User: The target is the monooxygenase component MmoB/DmpM from Kyrpidia tusciae: MNLKLDSGVLNGCGITMNDSEQARVIAEVMRTKPGVRVSEEPALINIDADRNLVFNMAELSEAMGSDFDVYQFQIEVTAYYGRMVVQDDQVILFANQEEAMKYYKG

The starting minibinder is: SEMEAIRKLFEEQGAGDDFNNFAYIVKRLAKSSNKELRKYAKELAKAKTFKEAAKIKAKVLKEMEKMKNPSSSAIRLYKIIRSSYETIEFLAQ

Where do they meet?

Advisor: All structures and binding effects here are computed, not measured. Binder helices 2 and 5 lie against the target's T78–Y81 strand, with helix 5 also reaching T16, N46 and D48. Helix 4, the following loop and the start of helix 5 meet the target's N-terminus.

User: What does N21D+E65R do to the binder? N21 packs on target Y80 and hydrogen-bonds to its backbone, while E65 rests against target K4.

Advisor: Predicted binding is essentially unchanged, so the starting design remains the reference, the best so far. D21 keeps the backbone bond and packs on target A79, while R65 has no lasting contact. The similarly sized aspartate seems able to stand in for asparagine.

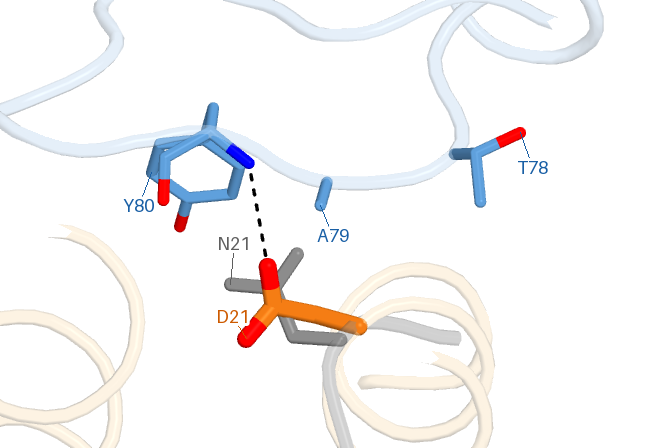
N21D beside target T78, A79 and Y80, with the old side chain gray, the new one orange and target residues blue. Here and below, any dashes link polar atoms that lie close in one sampled model; some don't hold up in repeat predictions, and the text doesn't count them.

User: And Y24N+N69I? Y24 lies on target T16, T78 and A79, and N69 grazes target M1.

Advisor: This variant is predicted to bind far more weakly. N24 reaches only A79, I69 has no steady partner, and binder R28 loses its salt bridge to target E41. Removing the ring probably uncovers the patch, though both mutations may contribute.

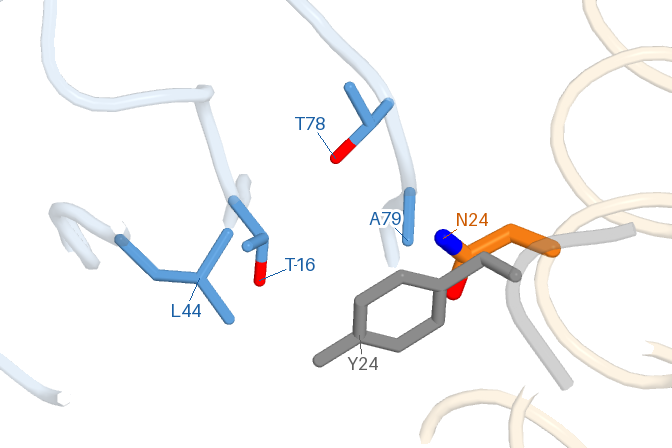
Y24N with target T16, L44, T78 and A79.

User: Take N21G+S73Y. N21 bonds to the target Y80 backbone, and S73 hydrogen-bonds to target E41.

Advisor: The modelled interface is about as good as before, and the reference stays. G21 forms a backbone-to-backbone hydrogen bond with target T78, while Y73 only brushes E41. New contacts from helix 5 to target V9 and L10 may offset the lost bonds.

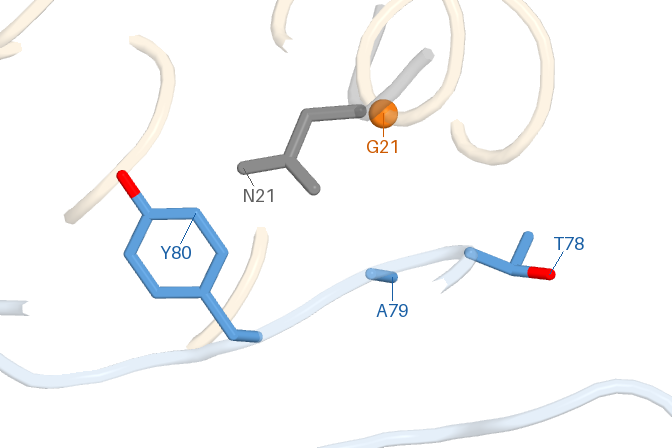
N21G with target T78, A79 and Y80.

User: What about E65Q+F90E? E65 packs on target K4, and F90 has no steady contact.

Advisor: The pair is expected to help, and it becomes the reference. E90 forms a salt bridge with target R83, while Q65 lightly touches target N2, L3 and K4. Trading an idle hydrophobic ring for a complementary charge is a plausible reason, but neither mutation is tested alone.

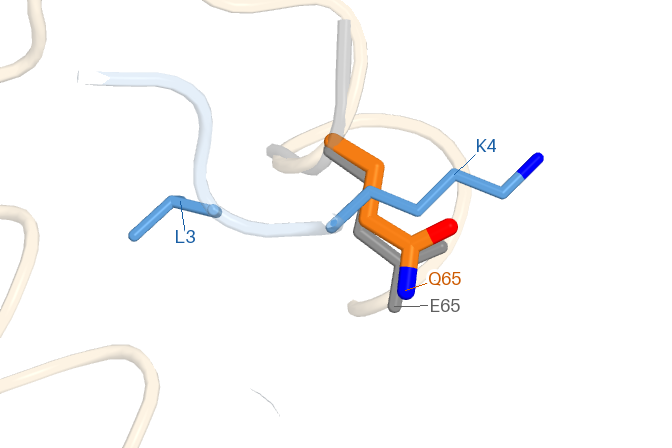
E65Q with target L3 and K4.

User: How does N21F+E90K compare? In this reference, N21 packs on target A79 and Y80 and bonds to the Y80 backbone, while E90 pairs with target R83.

Advisor: It is a poorer predicted binder. F21 keeps the packing, but its ring cannot make the hydrogen bond. K90 leaves R83, and binder D18 loses its bond to Y80. Polar losses at either site could be responsible.

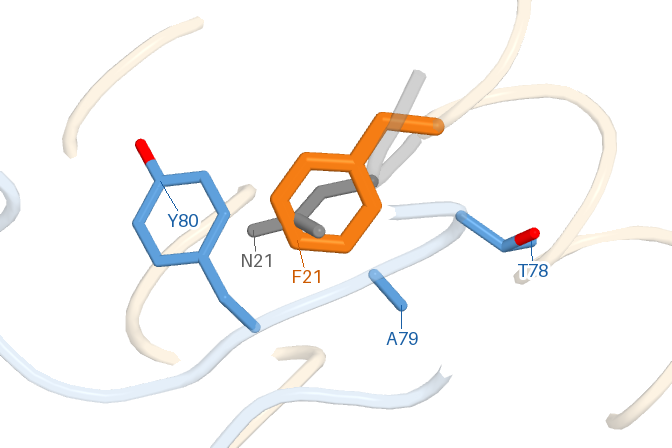
N21F with target T78, A79 and Y80.

User: What happens with S73R+K79E? S73 now only skims target E41, and K79 lies against target Y81.

Advisor: The modelled interface deteriorates. R73 packs on E41 without a salt bridge, and E79 packs on target L10 and Y81. These contacts do not explain the decline.

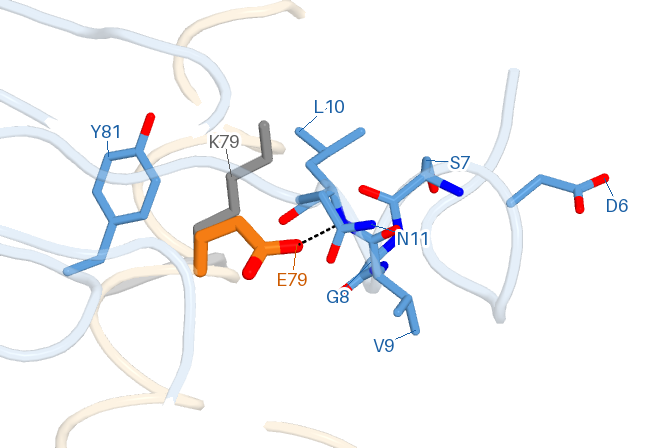
K79E with target D6 through N11, and Y81.

User: And R76L+Y78V? R76 hydrogen-bonds to target T16, N46 and the I15 backbone, forms a salt bridge with D48, and packs on N46 and Y81. Binder Y78 rests on target L3.

Advisor: These mutations are expected to hurt. L76 retains the packing but none of the polar bonds, and V78 loses touch with the target. Leucine cannot satisfy the polar groups that arginine serves, a likely cost, although the missing tyrosine may also matter.

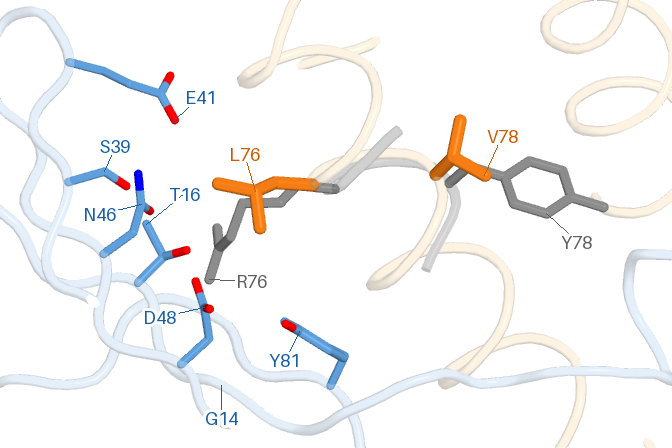
R76L, from R76L+Y78V, with target residues including T16, N46, D48 and Y81.

User: Consider N21W+R28N. N21 bonds to the target Y80 backbone, and R28 pairs with target E41.

Advisor: The variant is predicted to bind worse. W21 packs on target A79 and Y80 without the bond, and N28 has no stable partner. The links from binder D18 to Y80 and binder E90 to target R83 also vanish, so the bulky ring may disturb how the binder sits.

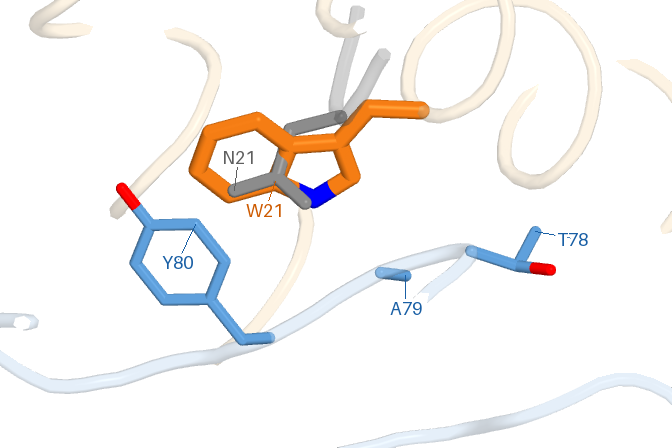
N21W with target T78, A79 and Y80.

User: What if those same two residues, with their links to target Y80 and E41, change by N21L+R28F?

Advisor: The modelled interface deteriorates sharply. L21 packs on target A79 and Y80, while F28 makes no lasting contact. Hydrophobic packing apparently cannot replace the lost hydrogen bond and salt bridge, though their separate costs are unclear.

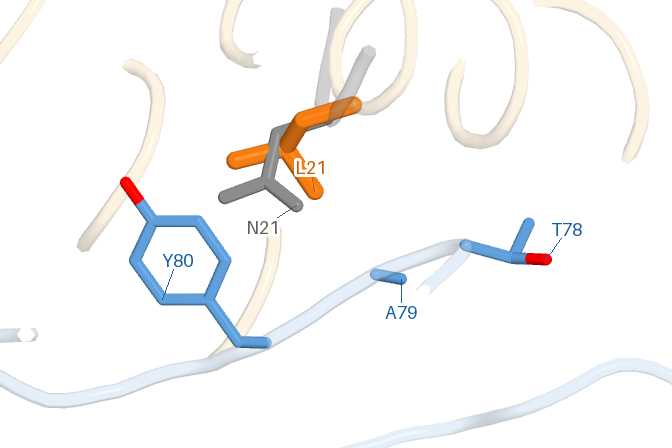
N21L with target T78, A79 and Y80.

User: What does I80V do alone? Binder I80 packs on target A79 and Y81.

Advisor: It is predicted to bind more weakly. V80 still touches Y81 but no longer A79. Valine is one carbon shorter, which probably leaves a gap against the strand.

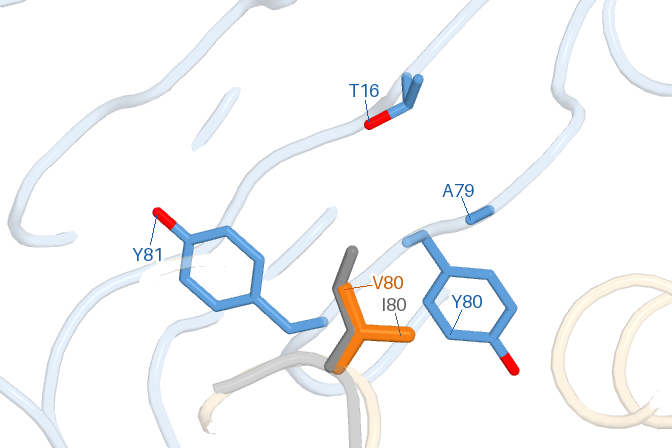
I80V with target T16, A79, Y80 and Y81.

User: And N21T alone? N21 packs on target A79 and Y80 and bonds to the Y80 backbone.

Advisor: This variant is predicted to bind more tightly and becomes the reference. T21 keeps the backbone bond and the A79 packing, and binder D17 gains a hydrogen bond to target Q74. A compact side chain offering both a hydroxyl and a methyl seems to suit this spot.

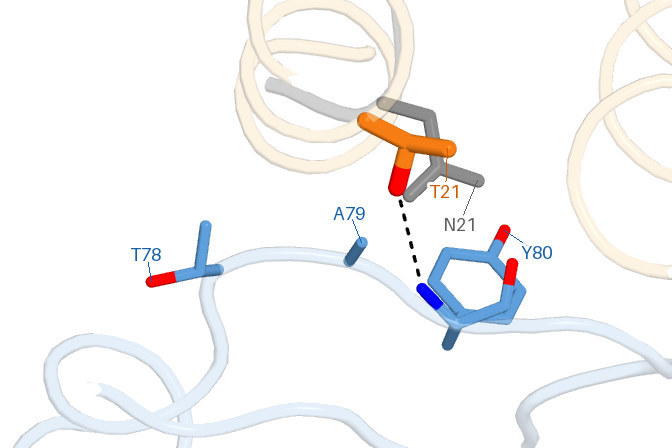
N21T with target T78, A79 and Y80.

User: How about D17G+T21N? D17 packs on and hydrogen-bonds to target Q74, while T21 contacts target A79 and the Y80 backbone.

Advisor: The result is a poorer predicted binder. G17 loses Q74, and N21 resumes its earlier contacts. Undoing the threonine probably accounts for some of the drop, leaving the glycine's share uncertain.

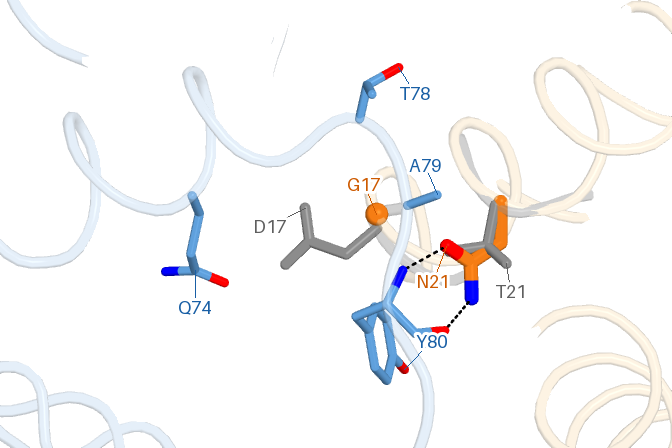
D17G+T21N with target Q74, T78, A79 and Y80.

User: What comes of M64G+E86D? M64 has no steady target contact, and E86 forms a salt bridge with target R83.

Advisor: Predicted binding hardly moves, so neither mutation is kept. G64 grazes target L3, and the shorter D86 loses the bridge. That pairing may be dispensable while binder E90 is available to R83.

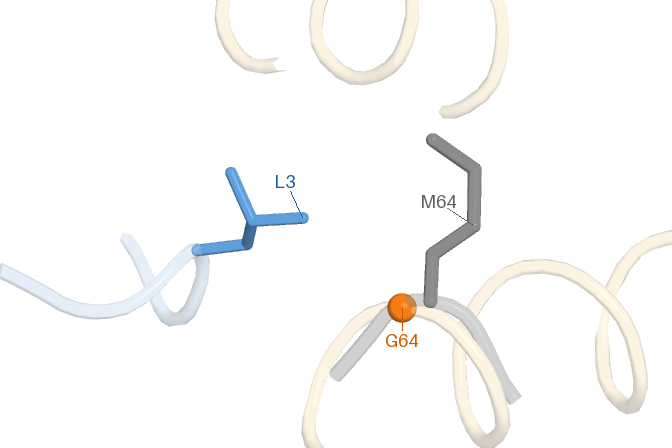
M64G with target L3.

User: And T21I? T21 packs on target A79 and bonds to the Y80 backbone.

Advisor: It is predicted to bind much worse. I21 packs on A79 and Y80 but loses the bond. Binder D17, D18 and E90 also lose their links to target Q74, Y80 and R83, respectively. Isoleucine branches like threonine, so the missing hydroxyl, the extra bulk or both are the likely cause.

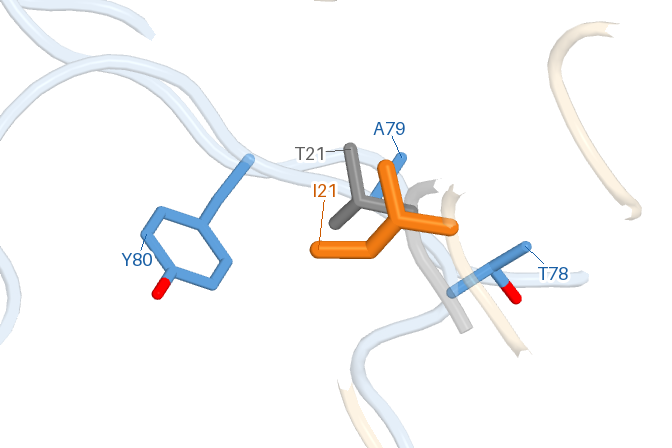
T21I with target T78, A79 and Y80.

User: What about K68Y+E90R? K68 brushes target N2, and E90 pairs with target R83.

Advisor: The modelled interface holds roughly level, and the reference stands. Y68 has no steady partner, while R90 packs on R83 despite their like charges. Arginines can stack, which might compensate, but the E90 bridge does not look essential.

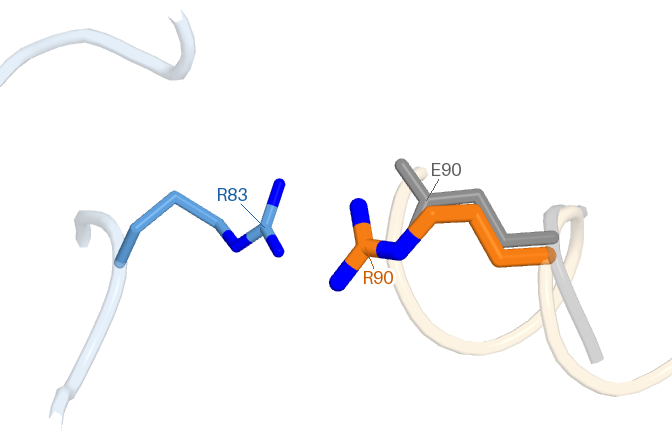
E90R with target R83.

User: Does Y78F change anything? Binder Y78 currently packs on target L10.

Advisor: It is expected to make little difference and is not carried forward. F78 packs on target L3 and L5 instead. Either ring seems to find a leucine here, with little need for the hydroxyl.

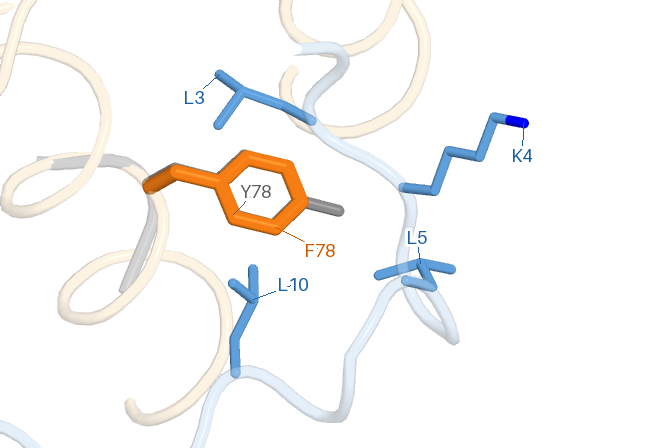
Y78F with target L3, K4, L5 and L10.

User: What follows from R76V+S83N? R76 bonds to target I15, T16, N46 and D48 and packs on Y81. Binder S83 packs on Y81 and bonds to the target G82 backbone.

Advisor: This is a far poorer predicted binder. V76 makes only glancing contacts, and binder T21 loses its hold on target A79 and Y80. N83 keeps the serine's contacts and adds a hydrogen bond to target R83, so the lost arginine network is the likelier cause.

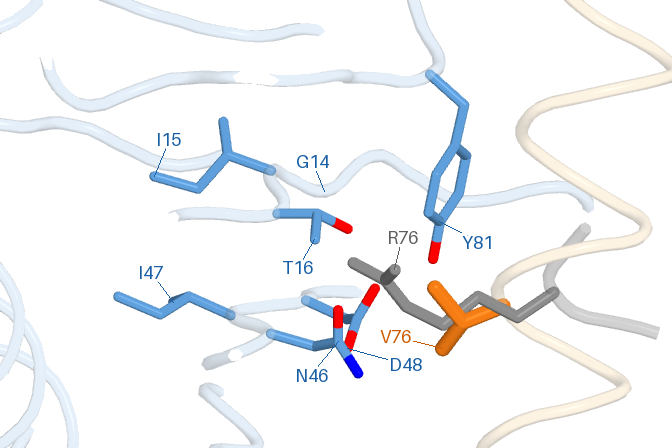
R76V with target residues including I15, T16, N46, D48 and Y81.

User: And D17V+Y24F? D17 packs on and bonds to target Q74, while Y24 covers target T16, T78 and A79.

Advisor: The modelled interface improves, making this the reference. V17 packs on target Q74, V77, Y80 and M84, and F24 keeps the tyrosine's contacts. Binder N20 gains a bond to the V77 backbone and packing on T78. Broader hydrophobic contact may explain the gain, though neither mutation is isolated.

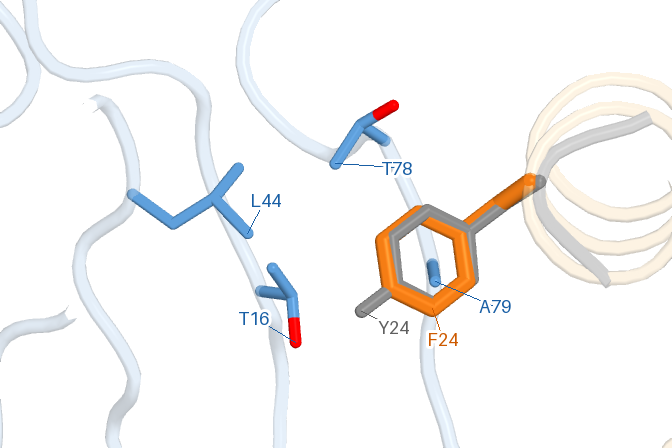
Y24F with target T16, L44, T78 and A79.

User: Which design is best overall?

Advisor: The one carrying D17V+N21T+Y24F+E65Q+F90E. It is predicted to bind far better than the start, and its interface is modelled with confidence.

Its sequence is: SEMEAIRKLFEEQGAGVDFNTFAFIVKRLAKSSNKELRKYAKELAKAKTFKEAAKIKAKVLKEMQKMKNPSSSAIRLYKIIRSSYETIEELAQ

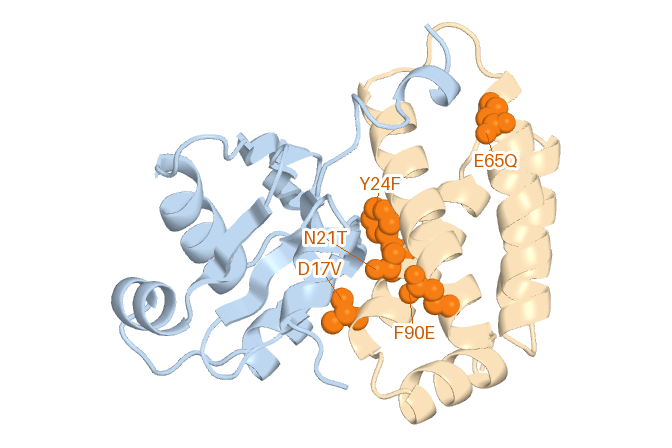
The final complex, with the target pale blue, the binder pale orange and side chains that differ from the start as orange spheres.

User: What does this target want from a binder?

Advisor: The predictions favor close coverage of the target's V77–Y81 stretch, supported by polar anchors. On binder helix 2, they favor threonine at 21, bonded to the target Y80 backbone, and an aromatic ring at 24, over target T16, T78 and A79. Valine at 17, introduced together with F24, reaches target V77, Y80 and M84.

On helix 5, they favor arginine at 76 for target I15, T16, N46 and D48, and isoleucine at 80 against target A79 and Y81. Binder K79 and S83 also pack on Y81. The edges look more tolerant: binder 78 accepts tyrosine or phenylalanine, and E86 and E90 complement target R83, though neither seems individually required.

The models argue against large hydrophobic side chains at binder 21 and valine at 80. Replacing R76 with an aliphatic residue, losing the ring at 24, removing R28 or reversing the charge at 79 also accompanies weaker predicted binding, although each is seen only alongside another mutation.